The target was a bacteriophage CI repressor N-terminal domain-containing protein from Deferribacterales, possibly a single domain of it: MMKGKNTQFDIEGIITRLKGSLSVQRDNELAEKIGTHPRSISQWRMKNTISMDLLVGVCLQCELSIDYIVNGKRVPGQDSNIFSQIFKTLYGEKYENIFHALSVDKKVKLITTLYEQSGNEISEKLVDDLIRLVS

The starting design was a 68-residue minibinder: MSKREFQRLMRKAYRKARRSLIKALRKVFKKEGKNGYDEEVPQSAFLKEFRKIKKDYQKMVKKILALA

A model of the two together, with the target as the first chain:
């Protein structure tokens, strides 16, 4: 187990996102895809650590976002589909009056937070919650 | 390069890209009052800026990975 203050990784999150991104379900399938032994994945879980060299290599080879895999966060450098959904949603009938009433700074905060916190699709629950927070 | 230094550089690249994203959105919405409510206009203007941000971020990440 790693003992450093600021080096704690979400190992289960990383493994889950790697499996999803590489379209595998089992640890042994993941191990095969990334070129390691299945025992290594068990050790990552047990020790709460992963080889950074291996992770970087996998992300480069498979064209995966390192920030998505490591932190589960969307960042600039991922595709722009989510922004299209954000604009369509916020200019849609449900939200357009509320959105246009927001100050420029609140509009910017809402959109950046939606981008950073959304998964594959925009959730109206998330939009509602964030509008409440910026208002 | 150490794990700690790699994470520091990645956070720095993220923060720079995030600042640029915020700036691009401000630019779009400061102009919007003149363009009305068609979401395609602010979306198109923003996506033009976002492509630059994405390219610059990917270059920063590529440089960081070359050090690793």
């Amino acid at each position: 187990m790693m003992k450093g203050k600021n080096t704690q990784f979400d190992i289960e999150g990383i493994i889950t996102r790697l499996k999803g991104s590489l379209s595998v379900q089992r640890d042994n399938e993941l191990a095969e895809k990334i070129g390691t032994h299945p025992r290594s994945i068990s050790q990552w879980r047990m020790k709460n650590t992963i080889s950074m060299d291996l992770l970087v290599g996998v992300c480069l080879q498979c064209e995966l976002s390192i920030d998505y895999i490591v932190n589960g966060k969307r960042v600039p450098g991922q595709d722009s589909n989510i922004f299209s959904q954000i604009f369509k949603t916020l200019y849609g009938e449900k939200y357009e009056n509320i959105f246009h009433a927001l100050s420029v700074d609140k509009k910017v905060k809402l959109i950046t937070t939606l981008y950073e916190q959304s998964g594959n699709e925009i959730s109206e629950k998330l939009v509602d919650d964030l509008i409440r927070l910026v208002s | 390069m150490s794990k700690r230094e790699f994470q520091r550089l990645m956070r720095k690249a993220y923060r720079k890209a995030r600042r640029s994203l915020i700036k691009a959105l401000r630019k779009v919405f400061k102009k919007e009052g003149k363009n009305g409510y068609d979401e395609e206009v602010p979306q198109s203007a923003f996506l033009k800026e976002f492509r630059k941000i994405k390219k610059d971020y990917q270059k920063m990440v590529k440089k960081i990975l070359a050090l690793a």

The binder laid two helices across the site. Its middle positions met a hydrophobic patch formed by target F83, F87, Y91, F99, V104, V108 and I111. Others reached the target's V75–G77 loop, its V56 and L60, and its acidic D67, D105 and E116. Nothing here was measured; every structure and outcome was computed.

## Step 1

On a quick pass, K3D, F6I, F46H and Y57H together seemed to hurt predicted binding. Binder F46 had rested against target F83 and F87, whereas histidine found no stable partner. I6 also gave up target V56, although H57 kept the hydrogen bond to target D67. Lost hydrophobic packing was a likely cause, and the starting design was retained.

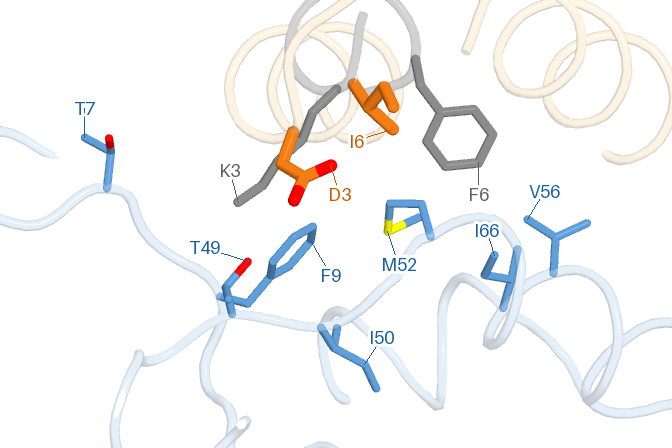
K3D and F6I near target F9, M52 and V56, with old side chains gray, new ones orange and target residues blue. Here and below, any dashes link polar atoms that lie close in one sampled model; a bond that most other predictions lack is treated as absent in the text.

## Step 2

Grafting F29Y, E39I and Q58H onto the starting design left its predicted grip about the same. Y29 kept most of the phenylalanine's contacts and hydrogen-bonded to target Y91, while binder E32 lost its own bond to that residue. I39 added packing against target F87 and K88, and H58 still bonded to the target G77 backbone. Gains and losses may have cancelled, and the mutations were not kept.

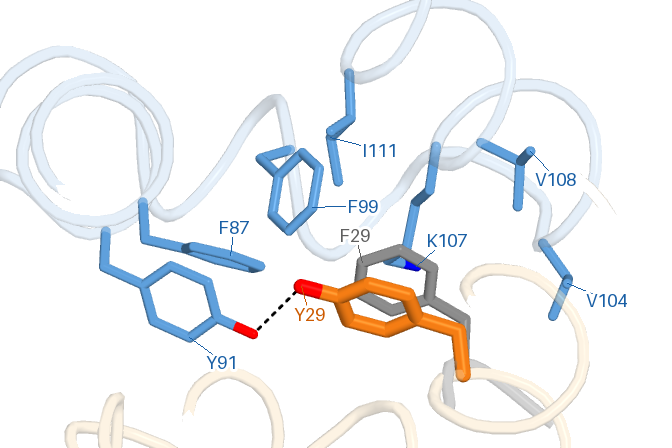
F29Y among target F87, Y91, F99 and I111.

## Step 3

As a variant of the starting design, K3Q, R18I, E32D and F46R gave a far weaker predicted binder. The pose shifted, and R46 left target F83 and F87 for Y91, plausibly because a charge is costly to bury between aromatic rings. I18 could not form the salt bridge to target E116, and the shorter D32 lost target Y91.

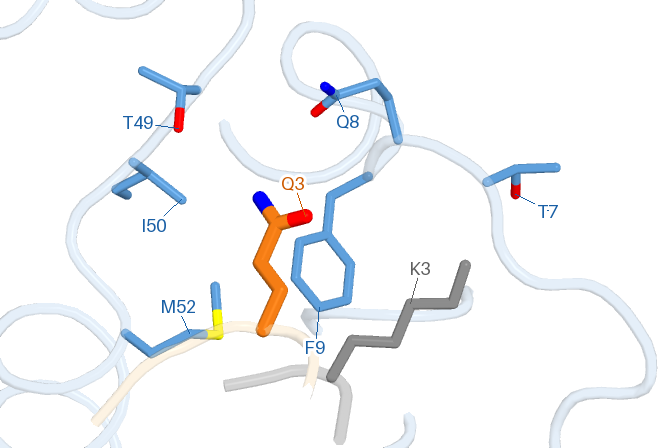
K3Q near target T7, F9 and M52, with the old binder laid onto the new pose.

## Step 4

With K3R, F29K, E39S and F46G, predicted affinity probably sank far below that of the starting design. No reliable pose emerged, so the new contacts were unknown. Binder F29 and F46 had both covered the hydrophobic patch, and replacing them with a charged side chain and with none presumably removed much of that cover.

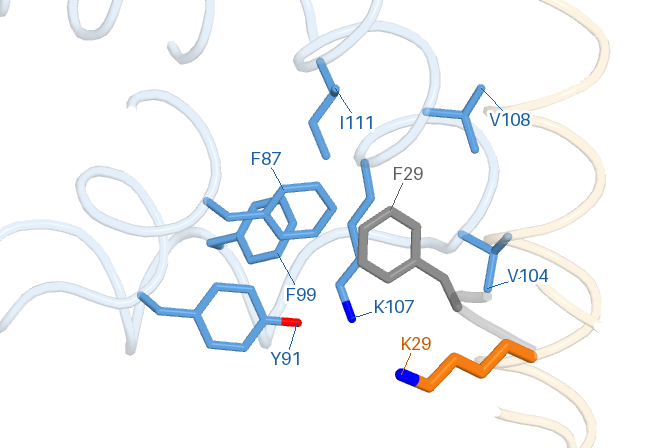
F29K among target F87, F99, K107 and I111, with the variant laid onto the earlier design's pose.

## Step 5

A quick look at K3R, Y14E and F29V suggested great harm to predicted binding. The small V29 still touched target V104 and K107 but no longer reached F87, F99 or I111, probably leaving the pocket underfilled. E14 lost the tyrosine's hydrogen bond to target E116 and placed a negative charge beside target D67, where repulsion would be expected.

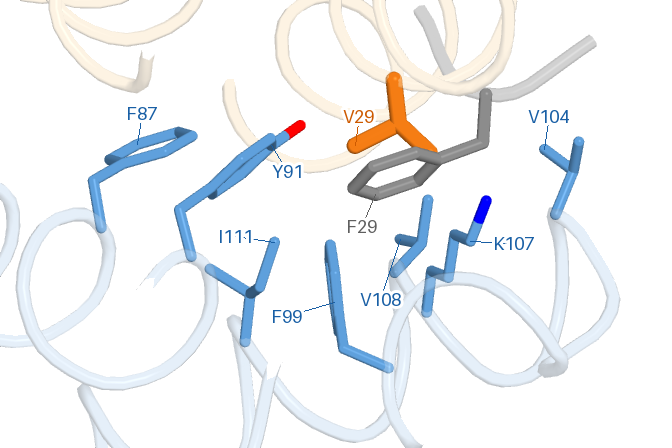
F29V among target F87, F99, V104, K107 and I111.

## Step 6

Introducing L21R, I53L and K54H greatly loosened the design's predicted grip. The variant could not be placed with confidence. Binder L21 had lain against target F83 and T112, a setting likely to suit arginine poorly. However, I53 and K54 had contacted target P76 and G77, so their replacement could also have mattered.

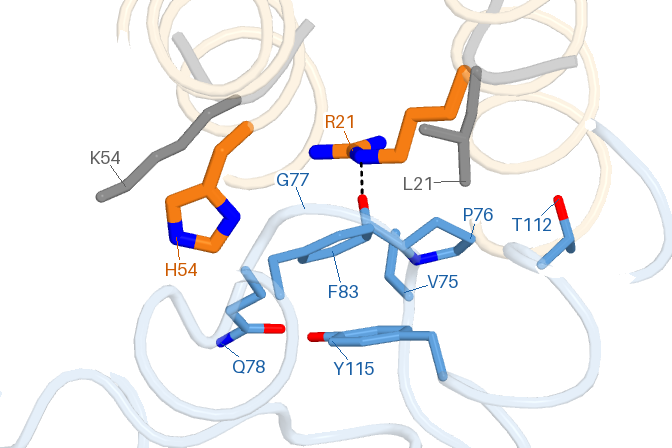
L21R and K54H near target P76, G77, F83 and T112.

## Step 7

The variant carrying R26S, E32M and Y37N was a weaker predicted binder than the starting design. S26 lost the salt bridge to target D105, M32 lost the hydrogen bond to target Y91, and N37, in the binder's loop, lost contact with target H100. Any of these losses around the edge of the patch could have contributed.

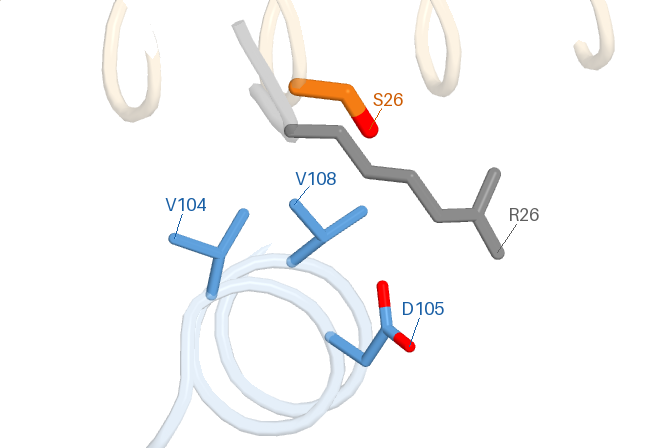
R26S beside target V104, D105 and V108.

## Step 8

After R4E, R18L, L47I and L65R, computed affinity probably fell below the starting level. L18 gave up the salt bridge to target E116, and R65 kept only target L60, where leucine had also touched V56 and I66. Binder positions 4 and 47 had little or no contact before or after, making them less likely causes.

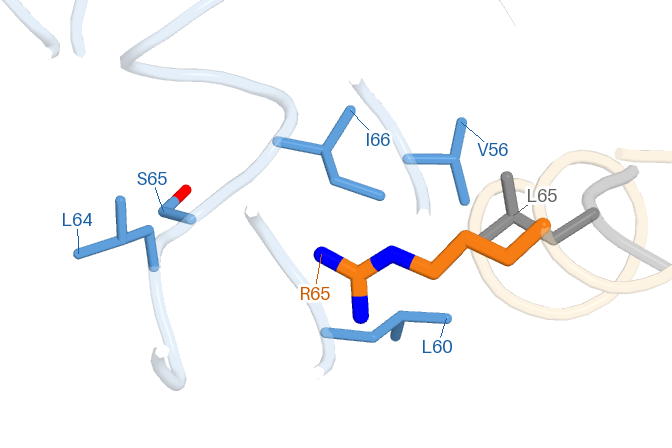
L65R near target V56, L60 and I66.

## Step 9

On a first assessment, Y14L, F29L, E39I and P42F seemed to hurt predicted binding severely. No dependable model of the complex resulted. Leucine could not supply the hydrogen bond made by binder Y14 and may have filled the pocket around binder position 29 less well. F42 also added bulk where proline had met target Y91.

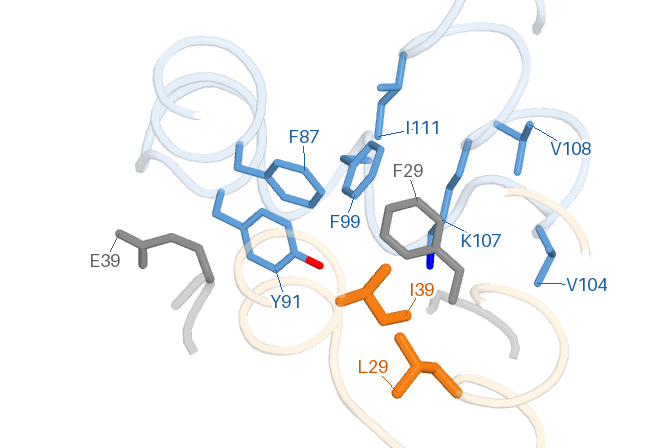
F29L and E39I near target F87, Y91 and F99, with the variant laid onto the earlier design's pose.

## Step 10

Grafting E32D, Y37N, Q43M and K54Q onto the starting design loosened its modelled grip. D32 and N37 disengaged from target Y91 and H100, respectively, repeating losses seen in step 7 and suggesting that this end of the interface mattered. M43 kept target S84 but not F87, while Q54 stayed against target G77.

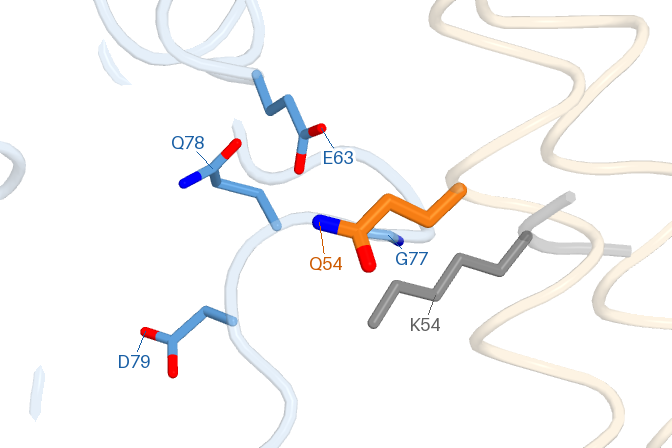
K54Q beside target G77, Q78 and D79.

## Step 11

With L25F, F29L, Y37L and K54R, the design was a far weaker predicted binder. Its position on the target was uncertain, leaving no new contacts to examine. Binder L25 and F29, one helical turn apart, had shared target I111, so enlarging one while shrinking the other may have spoiled their fit.

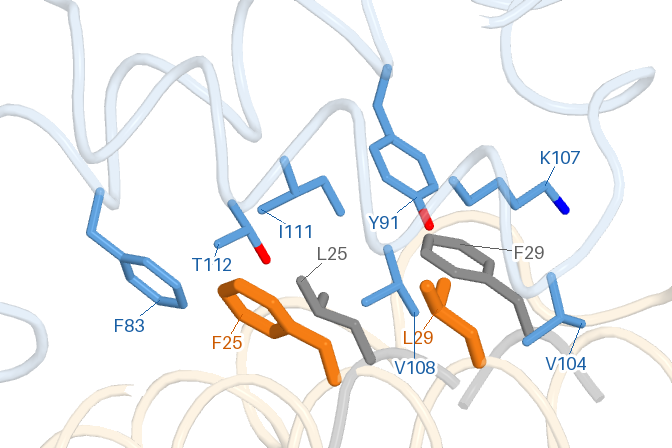
F29L and L25F near target F83, V104, V108 and I111.

## Step 12

For R4I, R18K, F29Y and E39I, predicted affinity probably stayed level with the starting design. K18 preserved the salt bridge to target E116, suggesting that either basic residue could serve. Y29 again replaced binder E32 in bonding to target Y91, I39 touched target F87 and Y91, and I4 stayed off the interface. The starting design remained the best design so far.

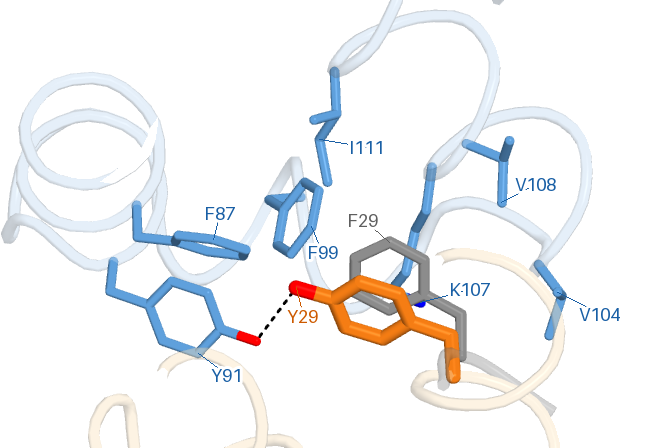
F29Y among target Y91, F99, V104 and K107.

## Step 13

A quick pass on E32P, I53A, Y57Q and L65V indicated a large loss of predicted binding. No trustworthy pose was found. Proline removed the side chain that had bonded to target Y91 and may have distorted the binder's first helix. The other mutations shrank side chains that had met target D67, the V75–G77 loop and the surface around L60.

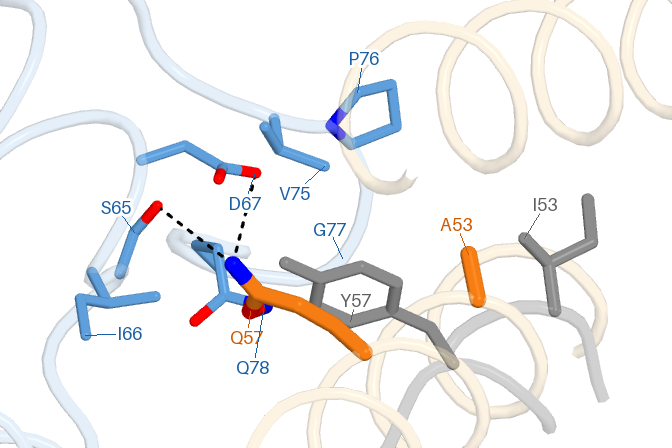
Y57Q and I53A near target D67, V75, P76 and G77.

## Step 14

Grafting Y14Q, R26Y, E39S and Q43M onto the starting design improved its predicted grip. Y26 exchanged the salt bridge to target D105 for a hydrogen bond and lay against target V104, D105 and V108, a mixed surface that plausibly suits a ring with a polar tip. Q14 bonded to target D67 instead of E116, M43 added target K88, and S39 still touched target Y91. No single mutation could be credited, and all four were carried forward.

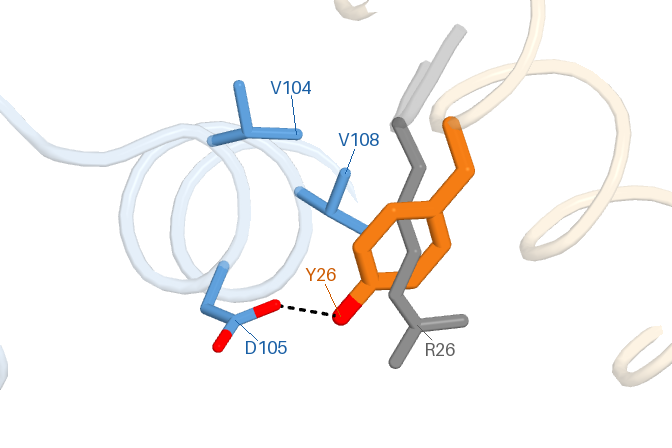
R26Y beside target V104, D105 and V108.

## Step 15

As a variant of the step 14 design, R4K, K31N, Y37N and L65E gave a far weaker predicted binder. The pose shifted, N37 only grazed target Y91 and H100, and E65 lost the contact that leucine had made with target M52 in that design. Binder Y57 also lost its hydrogen bond to target D67. Binder positions 4 and 31 stayed clear of the target.

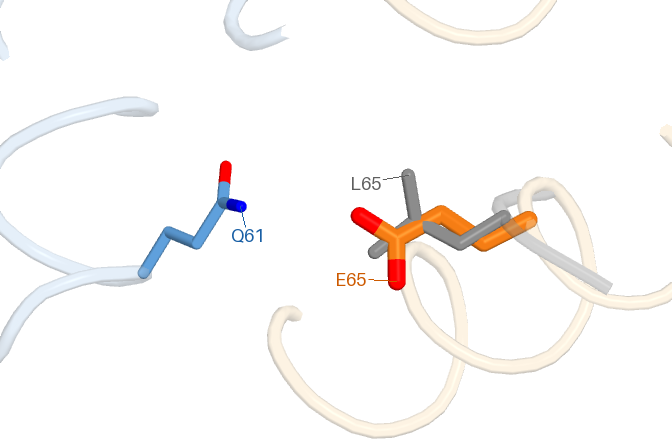
L65E near target Q61, with the old binder laid onto the new pose.

## Step 16

With K3R, K31A, P42T and I53V, predicted affinity probably rose above that of the best design so far. The contacts did not readily explain this. R3 lost target F9, T42 eased away from target Y91, V53 only brushed target P76, and A31 had no stable partner. The one gain was indirect, as binder Y37 settled against target Y91. All four mutations were kept.

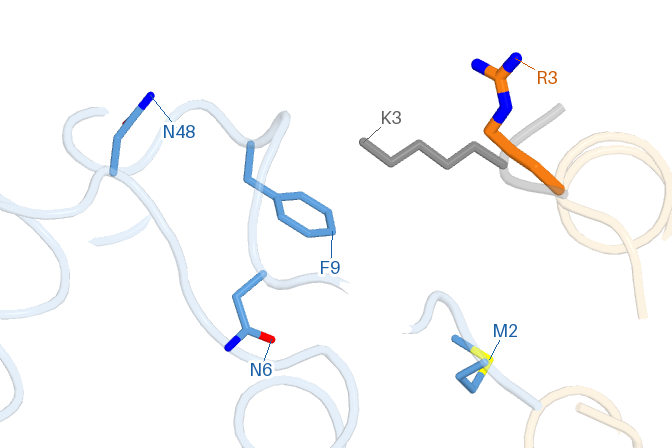
K3R near target M2, N6, F9 and N48.

## Step 17

At first look, A17L, I22V, E32D and F50Y seemed to hurt predicted binding greatly relative to the step 16 design. Binder E32 had by then been bonding to target Y91 and forming a salt bridge with target K107, and the shorter aspartate did neither. L17 largely lost target P76, and V22 remained peripheral. Y50 kept target F83 and bonded to the target D79 backbone, apparently without making up for the losses.

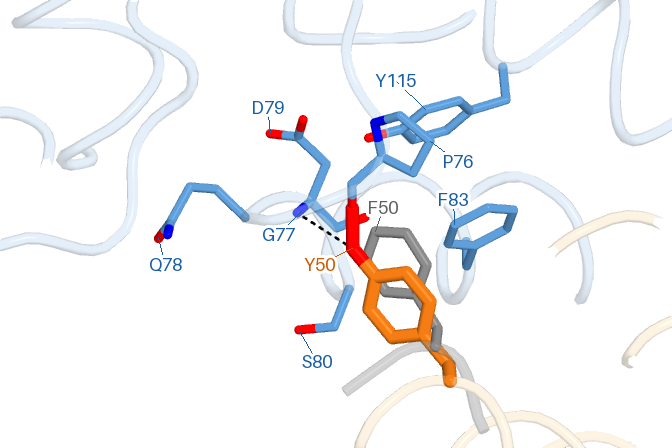
F50Y near target P76, D79, S80 and F83.

## Step 18

Adding K30R, G33E and L65E to the best design so far improved its predicted grip. The contacts changed too little to give a clear reason. R30 and E33 only skimmed target V104, E65 lay against target L60 rather than V56, and target P76 gained binder R18 while losing binder F50. All three mutations were kept. L65E had also appeared in step 15, so that loss probably depended on the accompanying mutations or the background.

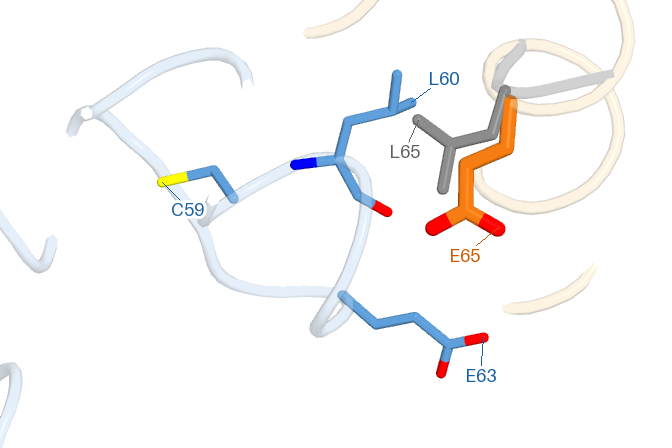
L65E near target C59, L60 and E63, with the old binder laid onto the new pose.

## Final design

The step 18 design was the best overall and was predicted to bind far better than the start. It carried K3R, Y14Q, R26Y, K30R, K31A, G33E, E39S, P42T, Q43M, I53V and L65E.

Its sequence was: MSRREFQRLMRKAQRKARRSLIKALYKVFRAEEKNGYDSEVTMSAFLKEFRKVKKDYQKMVKKIEALA

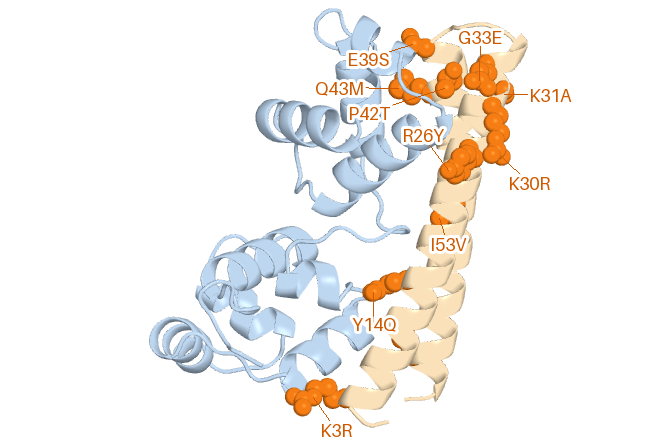
The whole final complex, with the target pale blue, the binder pale orange and side chains that differ from the start as orange spheres.

## What the predictions favored

Because mutations always came in groups, the preferences at single positions were inferred. The predictions favored a hydrophobic center of binder L21, L25, F29 and F46, with F50 alongside, covering target F83, F87, F99, V108 and I111. Binder position 29 appeared to need an aromatic ring: tyrosine was tolerated, whereas every variant with leucine, valine or lysine fared far worse.

Around this center, they favored arginine or lysine at binder position 18 for target E116, glutamate at 32 for target Y91 and K107, and tyrosine at 37 for target Y91 and H100. The improved designs also had tyrosine at 26, facing target D105, and neutral, polar glutamine at 14. Binder positions 3, 39, 43 and 65 accepted substitutions in some combinations.

The predictions argued against arginine at binder position 21, replacing F46, an acid at 14 beside target D67, and aliphatic residues at 18. They also disfavored shortening E32 or replacing Y37, since every variant that did either was predicted to bind more weakly.